Our target is a STAS domain-containing protein from Marinomonas. The site is a largely helical surface, where hydrophobic side chains lie among polar ones and a few loop residues. The binder is a 71-residue miniprotein that lays two helices against it. Every structure and every effect on binding described here is computed, and none is measured.

The target sequence: MSYVEIYDDLIKVKLFGVVNRFDDYTLEFLSDMKVSKIEFDFKNAETIDSYFVGLFFMLYTKGTISFDFYRVNNYCRDVLDMACVYQLVNY

The starting binder: QFEELKEEERRLMDAFRRAAAARRALASSGSSSSAVSELAELIYRLYQALMENFDKLLEMLEERRRRRALA

A model of the two together, with the target as the first chain:
């Protein structure tokens, strides 16, 4: 599941536990928001899957958003590495 | 098999990034809407290919984790 904090031009997303389409309904709304930066904090995340990866790719295609990933655990890092997500994140 | 899928995902991602960058460049220069639309279609096809191939990779990663948990 996820918790979202909305600021003027920034969204902070905190991921908790299992992040998939059945246990998270909040991430879907990110595609409708007009912001220039999204921060993903994985501190309390356990797993991610195609739901998160697919959402991230779609957000990336907007071309107007920069992304930061914080405190990524080993499993989530393996998933993000397989998806080549770090090629899309400039940090 | 796993390594081949990873290399395919990387090739698809390289193409995906290039198409996205090209669309951004065309949009900023005021290029024609048909060129932008063609890139949007290409980006969508690359997205679908990326996700299709990634689902195979994820299944293999999940299988490896289950095997280690049972060992």
């Amino acid at each position: 599941m996820s918790y979202v904090e909305i600021y003027d031009d920034l969204i902070k997303v905190k991921l908790f536990g299992v992040v998939n389409r059945f246990d998270d309904y909040t991430l879907e709304f990110l595609s409708d928001m007009k912001v220039s930066k999204i921060e993903f904090d994985f501190k309390n995340a356990e797993t991610i899957d195609s739901y998160f990866v697919g959402l991230f790719f779609m957000l990336y295609t907007k071309g107007t958003i920069s992304f930061d990933f914080y405190r990524v655990n080993n499993y989530c890092r393996d998933v993000l590495d397989m998806a080549c997500v770090y090629q899309l994140v400039n940090y | 098999q796993f390594e081949e899928l990873k290399e395919e995902e990387r090739r698809l991602m390289d193409a995906f990034r290039r198409a996205a960058a090209a669309r951004r460049a065309l949009a900023s220069s005021g290029s024609s809407s048909s060129a932008v639309s063609e890139l949007a279609e290409l980006i969508y096809r690359l997205y679908q290919a990326l996700m299709e191939n990634f689902d195979k990779l994820l299944e293999m990663l999940e299988e490896r984790r289950r095997r280690r948990a049972l060992a």

Each step makes one or two substitutions in the parent sequence, meaning the best design so far. Substituted residues always belong to the binder, and the partners they touch belong to the target.

## Step 1: Y44D

We begin on the second helix with Y44D, at a tyrosine that has no steady target contact. Predicted affinity is essentially unchanged. The aspartate finds no steady partner either, which probably explains the indifference, and we keep Tyr44.

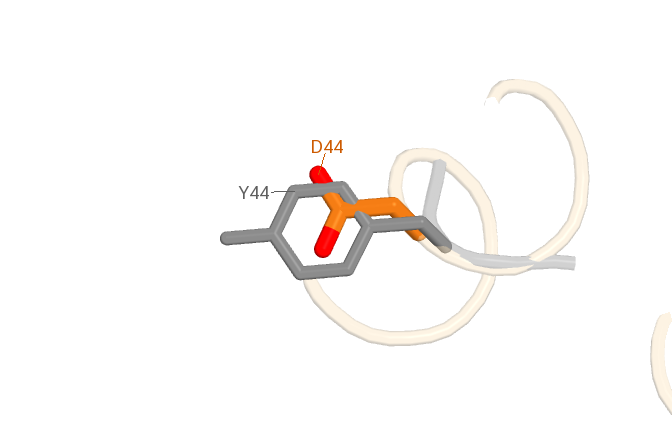
Y44D, with the old side chain gray and the new one orange; target residues, blue in these close-ups, are too distant to appear here. Each close-up shows one of several predicted models, with close polar atoms joined by dashes; the text counts only contacts that most of the models share.

## Step 2: L50W and R65V

L50W enlarges a leucine resting on target Phe57, while R65V shortens an arginine lying against Tyr75. Predicted affinity decreases sharply. Both contacts survive, and Trp50 even adds target Val53 and a hydrogen bond to the Ala83 backbone. But the first helix loses contacts at target Thr61 and Gly63, so the bulky ring may be shifting the binder.

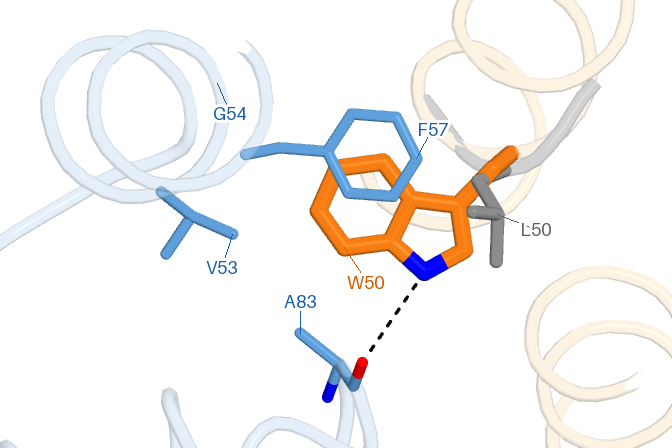
L50W beside target Val53, Gly54, Phe57 and Ala83.

## Step 3: F54M and L58V

Binder Phe54 sits among target Ser50, Val53, Val79, Met82 and Ala83, and Leu58 touches Asp49. With F54M and L58V, we get a far poorer predicted binder. Methionine misses Val53, and valine only grazes its neighbors. Both plausibly leave space unfilled, though we cannot divide the cost between them.

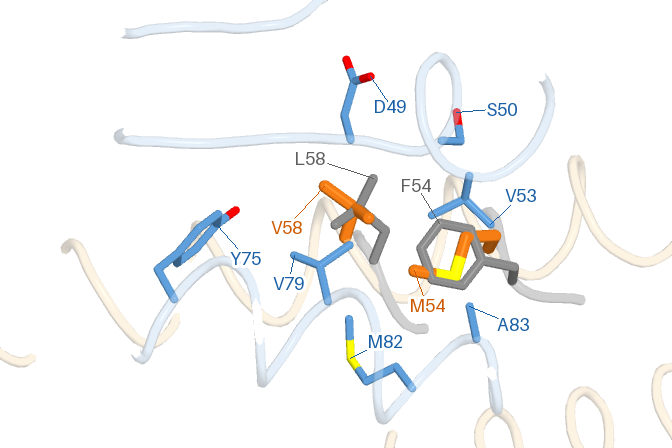
F54M and L58V, with target residues including Asp49, Val53 and Met82.

## Step 4: L57I

L57I moves the branch point of a side chain touching target Met82. The change is computed to be neutral and is not kept. Isoleucine still reaches Met82, suggesting that either shape serves here.

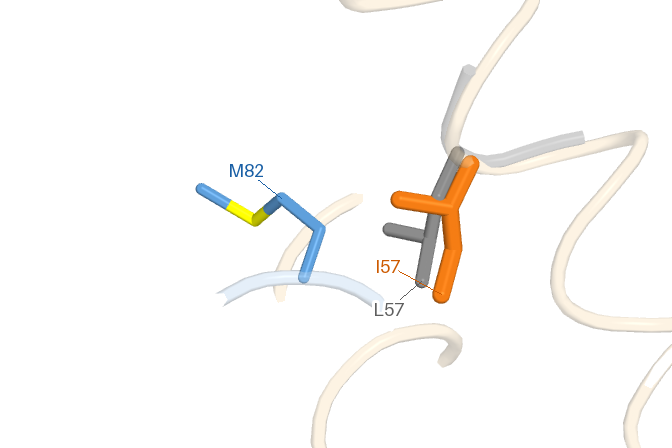
L57I next to target Met82.

## Step 5: R23H and L61W

R23H replaces an arginine that hydrogen-bonds to the backbone of target Thr61, and L61W replaces a leucine touching Tyr75 and Met82. Predicted affinity increases, and both enter the parent sequence. His23 has no steady contact, but Trp61 spreads across target Tyr75, Asp78, Val79 and Met82. That broader coverage is the likelier cause, although neither substitution is tested alone.

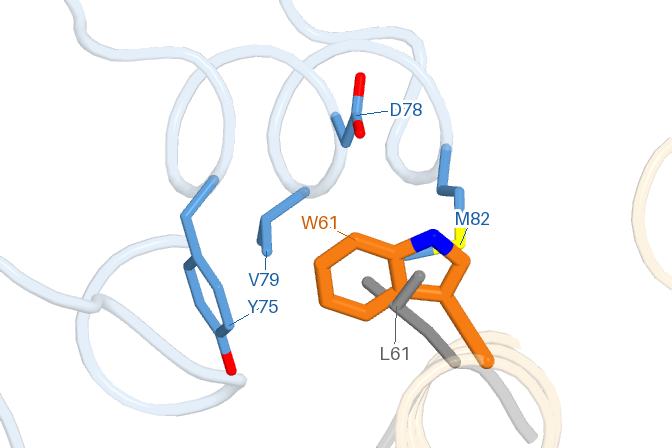
L61W with target Tyr75, Asp78, Val79 and Met82.

## Step 6: M51I and F54Y

Now take M51I with F54Y. Both original residues touch target Ser50 and Val53; Met51 also meets Gly54 and Phe57, and the binder's Phe54 meets Met82 and Ala83. The pair is computed to be strongly unfavorable. The binder cannot be placed reliably, so we have no new contacts to tell us which change is responsible.

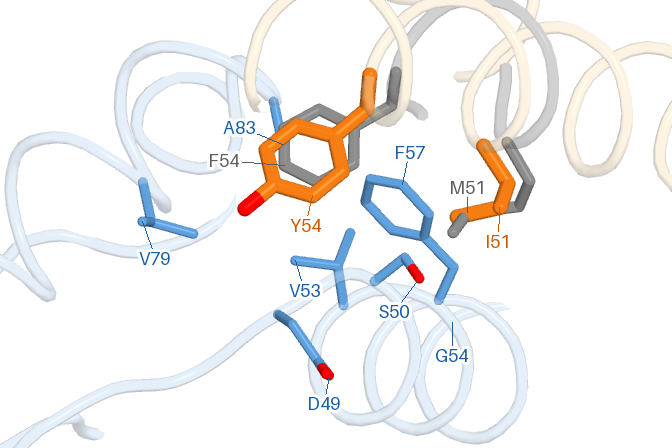
M51I and F54Y near target Ser50, Val53, Phe57 and Ala83.

## Step 7: R24Q

R24Q removes a positive charge from a residue lying against Gly63, in a target loop. The result is a better predicted binder, and Gln24 is carried forward. Glutamine touches the same glycine, so the contacts do not explain the gain. Less repulsion from nearby target Lys62 is one possibility.

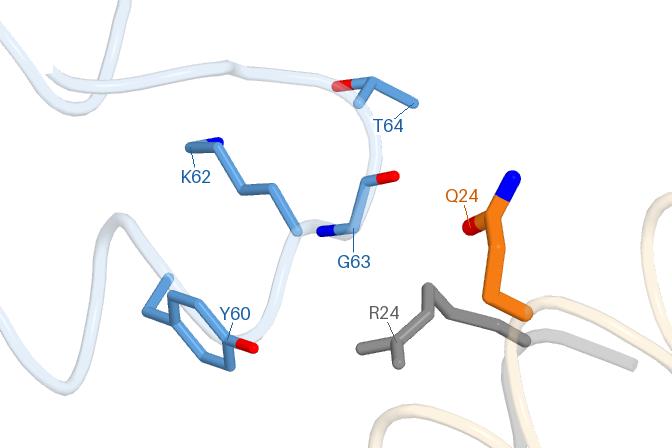
R24Q beside target Tyr60, Lys62, Gly63 and Thr64.

## Step 8: Q24K and L50H

Q24K returns a positive charge to the position beside target Gly63, and L50H replaces the leucine on Phe57. We see a large decrease in predicted affinity. Lys24 hydrogen-bonds to the Gly63 backbone, and His50 touches target Val53 and Phe57, but binder Met51 loses those same two partners. A polar ring probably suits this greasy patch badly, and the charge may add to the cost.

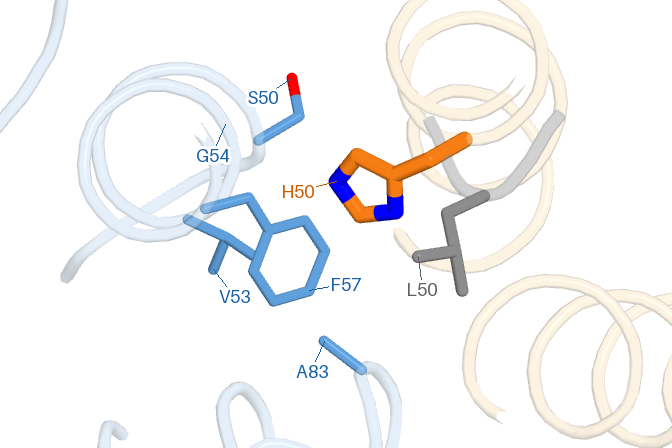
L50H among target Ser50, Val53, Gly54, Phe57 and Ala83.

## Step 9: R17V and M60S

Binder Arg17 leans on target Gln87 and Leu88, whereas Met60 has no lasting partner. R17V and M60S together leave predicted affinity about level, and neither is retained. Val17 scarcely reaches the target, but binder Asp14 gains a hydrogen bond to Gln87. The arginine's contacts may simply be worth little.

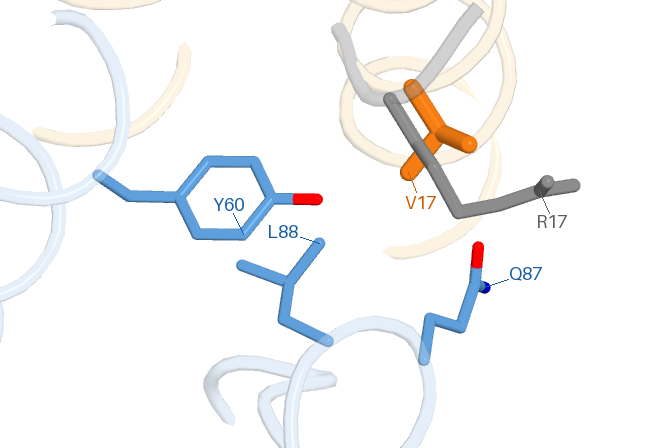
R17V with target Tyr60, Gln87 and Leu88.

## Step 10: E9Q and F16L

On the first helix, E9Q neutralizes a glutamate touching target Ala83 and Cys84, and F16L removes a ring lying on Tyr60 and Thr61. This is a much poorer predicted binder. Gln9 adds a hydrogen bond to the Ala83 backbone, while Leu16 loses Tyr60. Lost aromatic packing is a reasonable suspect, though the pairing leaves that unproven.

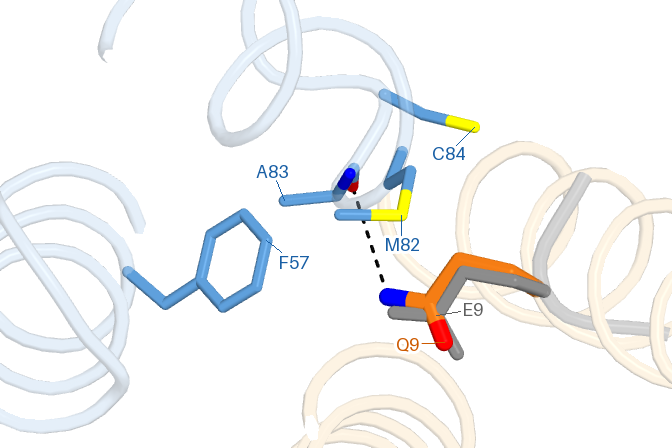
E9Q near target Phe57, Met82, Ala83 and Cys84.

## Step 11: E9W and F54L

E9W puts a large ring at that position by target Ala83 and Cys84. F54L takes one away from among Ser50, Val53, Met82 and Ala83. Predicted affinity decreases steeply. Trp9 reaches target Phe57 and bonds to the Ala83 backbone, but Leu54 misses Met82, and binder Met13 loses Cys84 and Gln87. Crowding at position 9, underfilling at 54, or both could be responsible.

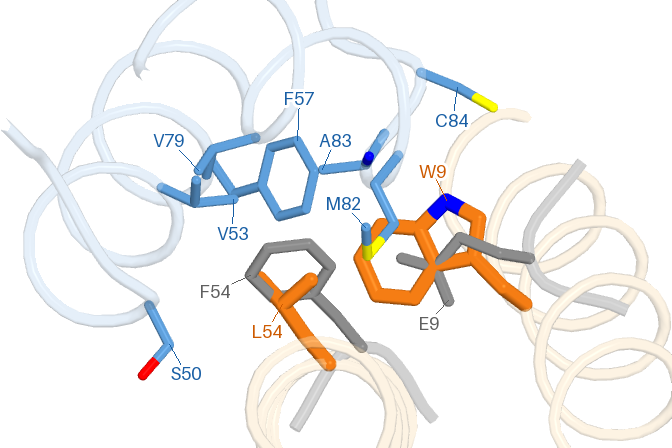
E9W and F54L, with target residues including Val53, Phe57, Met82 and Ala83.

## Step 12: F16G and F54Y

F16G deletes the side chain on target Tyr60 and Thr61, and F54Y adds a hydroxyl to the ring by Val53, Met82 and Ala83. Together they are computed to be highly unfavorable, and no trustworthy arrangement of the complex emerges. Glycine can both remove packing and weaken a helix, but we cannot separate its effect from the tyrosine's.

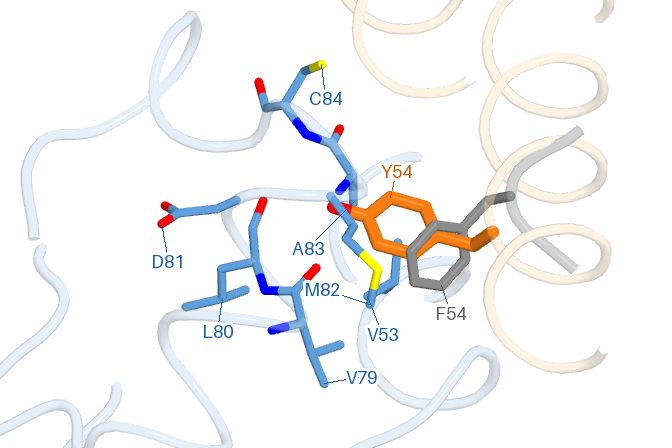
F54Y, laid onto the earlier design's pose, near target Val53, Val79, Met82 and Ala83.

## Step 13: R17V

Here R17V comes alone, again shortening the residue on target Gln87 and Leu88. Predicted affinity holds steady, and the parent sequence stays. Valine only brushes those partners, supporting the idea that a long, charged side chain is dispensable here.

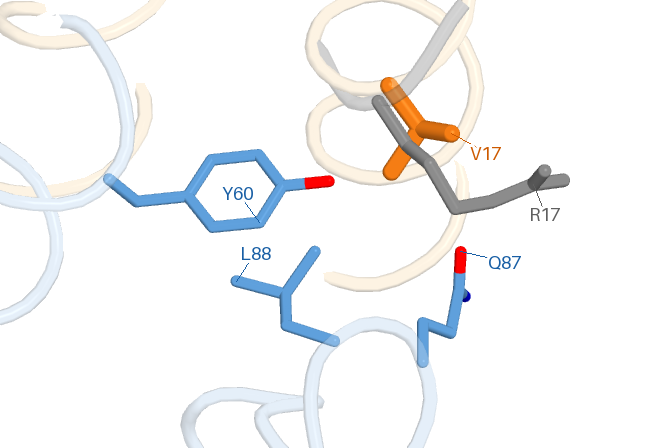
R17V beside target Tyr60, Gln87 and Leu88.

## Step 14: F2Y and Q24E

F2Y alters a ring touching target Met82, and Q24E places a negative charge by Gly63. The variant is a comparable predicted binder and is set aside. Tyr2 makes only glancing contact with Met82, while Glu24 stays against Gly63. Both positions seem to have some latitude, unless the effects cancel.

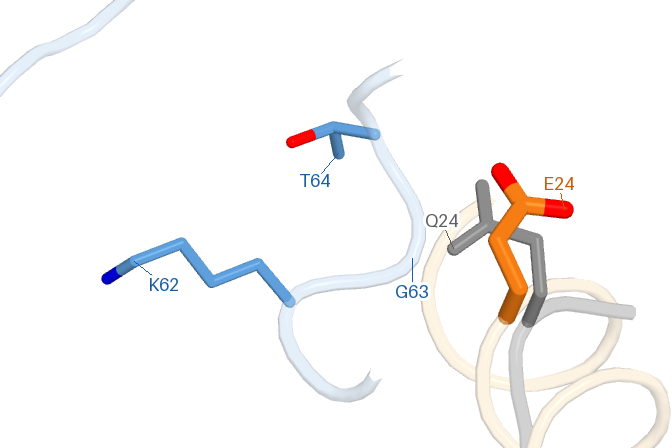
Q24E with target Lys62, Gly63 and Thr64.

## Step 15: F54Y

What about F54Y by itself, on the ring that meets target Ser50, Val53, Met82 and Ala83? Predicted affinity decreases greatly, and the binder's placement is again uncertain. So one hydroxyl is enough, and could account for steps 6 and 12. Presumably this mostly nonpolar pocket lacks either room or a hydrogen-bond partner for it.

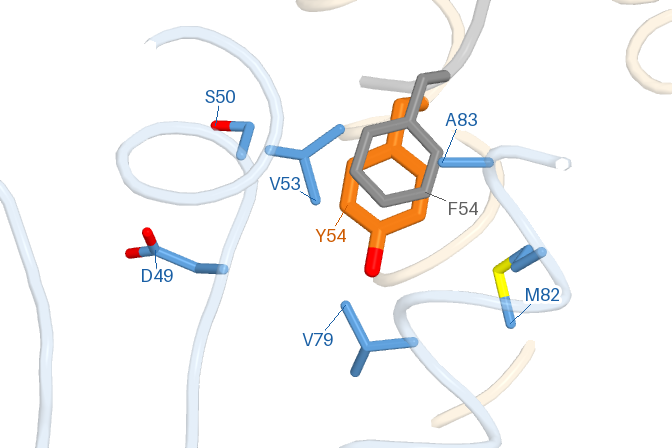
F54Y among target Asp49, Ser50, Val53, Val79, Met82 and Ala83.

## Step 16: E9H and M13F

E9H changes the glutamate on target Ala83 and Cys84, and M13F changes a methionine touching Phe57, Cys84, Gln87 and Leu88. The computed effect is negligible, so neither is adopted. Phe13 keeps all the methionine's partners, and His9 bonds to the Ala83 backbone while losing Cys84. Further hydrogen bonds appear elsewhere, a reminder that added bonds need not raise predicted affinity.

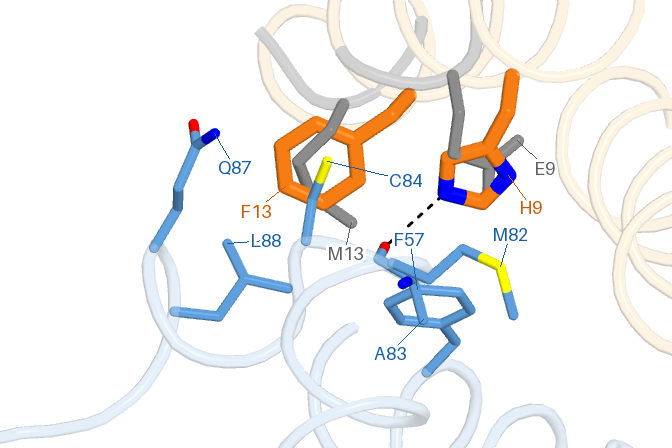
E9H and M13F near target Phe57, Ala83, Cys84, Gln87 and Leu88.

## Step 17: M13V and A20V

M13V shrinks that same methionine between target Phe57, Cys84, Gln87 and Leu88, while A20V enlarges an alanine on Tyr60. The combination is computed to be favorable, and both join the parent sequence. Val13 retains its partners, and Val20 adds target Thr61. The backbones of binder Arg10 and Asp14 now hydrogen-bond to Gln87, and binder Tyr47 bonds to the Gly54 backbone. Perhaps the helices settle more snugly, but neither valine can take sole credit.

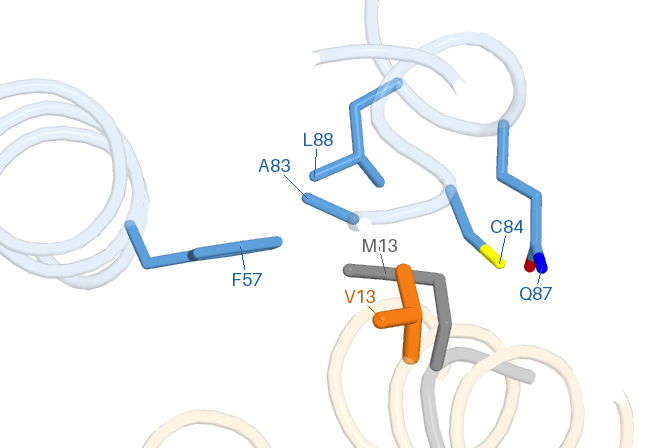
M13V among target Phe57, Ala83, Cys84, Gln87 and Leu88.

## Step 18: Q24S and M51K

Q24S shortens the residue on target Gly63, and M51K puts a charge where methionine covers Ser50, Val53, Gly54 and Phe57. Predicted affinity decreases. Ser24 bonds to the Gly63 backbone, but Lys51 holds no steady contact, and the hydrogen bonds gained in step 17 disappear. Lysine probably prefers water to this largely nonpolar surface.

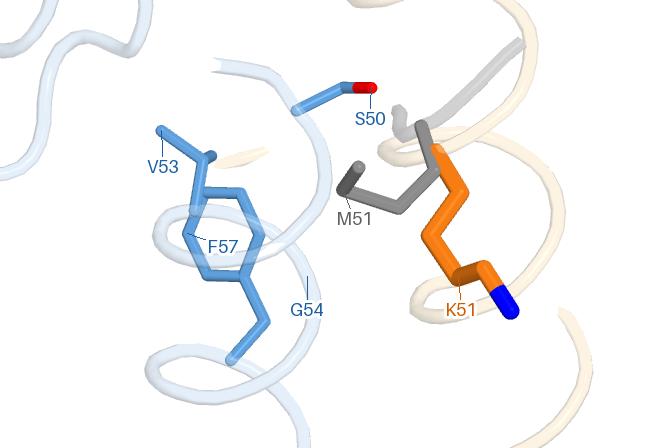
M51K beside target Ser50, Val53, Gly54 and Phe57.

## What the predictions favor

The best design is the one from step 17, carrying M13V, A20V, R23H, R24Q and L61W. It is a far better predicted binder than the start, with a confidently modelled interface.

Its sequence: QFEELKEEERRLVDAFRRAVAAHQALASSGSSSSAVSELAELIYRLYQALMENFDKLLEMWEERRRRRALA

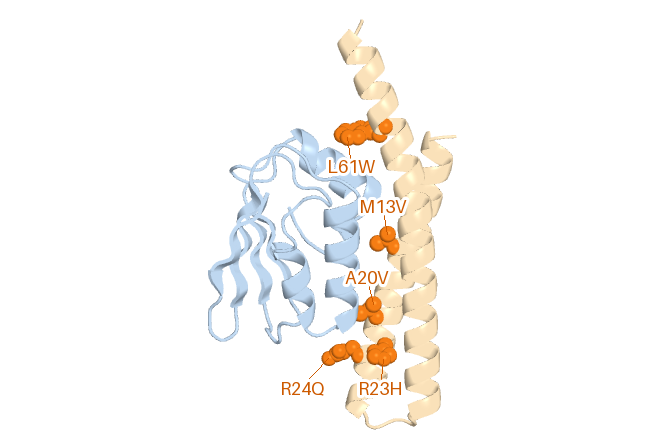
The whole final complex, with the target pale blue, the binder pale orange and side chains that differ from the start as orange spheres.

So what does this target want? The predictions favor a hydrophobic face on the binder's second helix. The clearest requirement is phenylalanine at 54, against target Val53, Met82 and Ala83. Beside it, binder Tyr47, Leu50 and Met51 cover target Phe57, and farther along, a broad tryptophan at 61 appears to suit the surface from target Tyr75 to Met82.

On the first helix, they favor an aromatic ring at 16 and a small hydrophobic residue at 20, both against target Tyr60 and Thr61. Position 13 accepts several hydrophobic shapes, with valine in the best combination. At 24, glutamine is preferred to arginine, while 17, 44 and 57 tolerate the changes tried.

The firmest thing to avoid is tyrosine at 54. With less certainty, because the substitutions come in pairs, the predictions also discourage methionine or leucine there, bulky or polar rings at 50, lysine at 51 and loss of the ring at 16. In these designs, an extra hydrogen bond to the target's backbone does not make up for disturbed hydrophobic packing.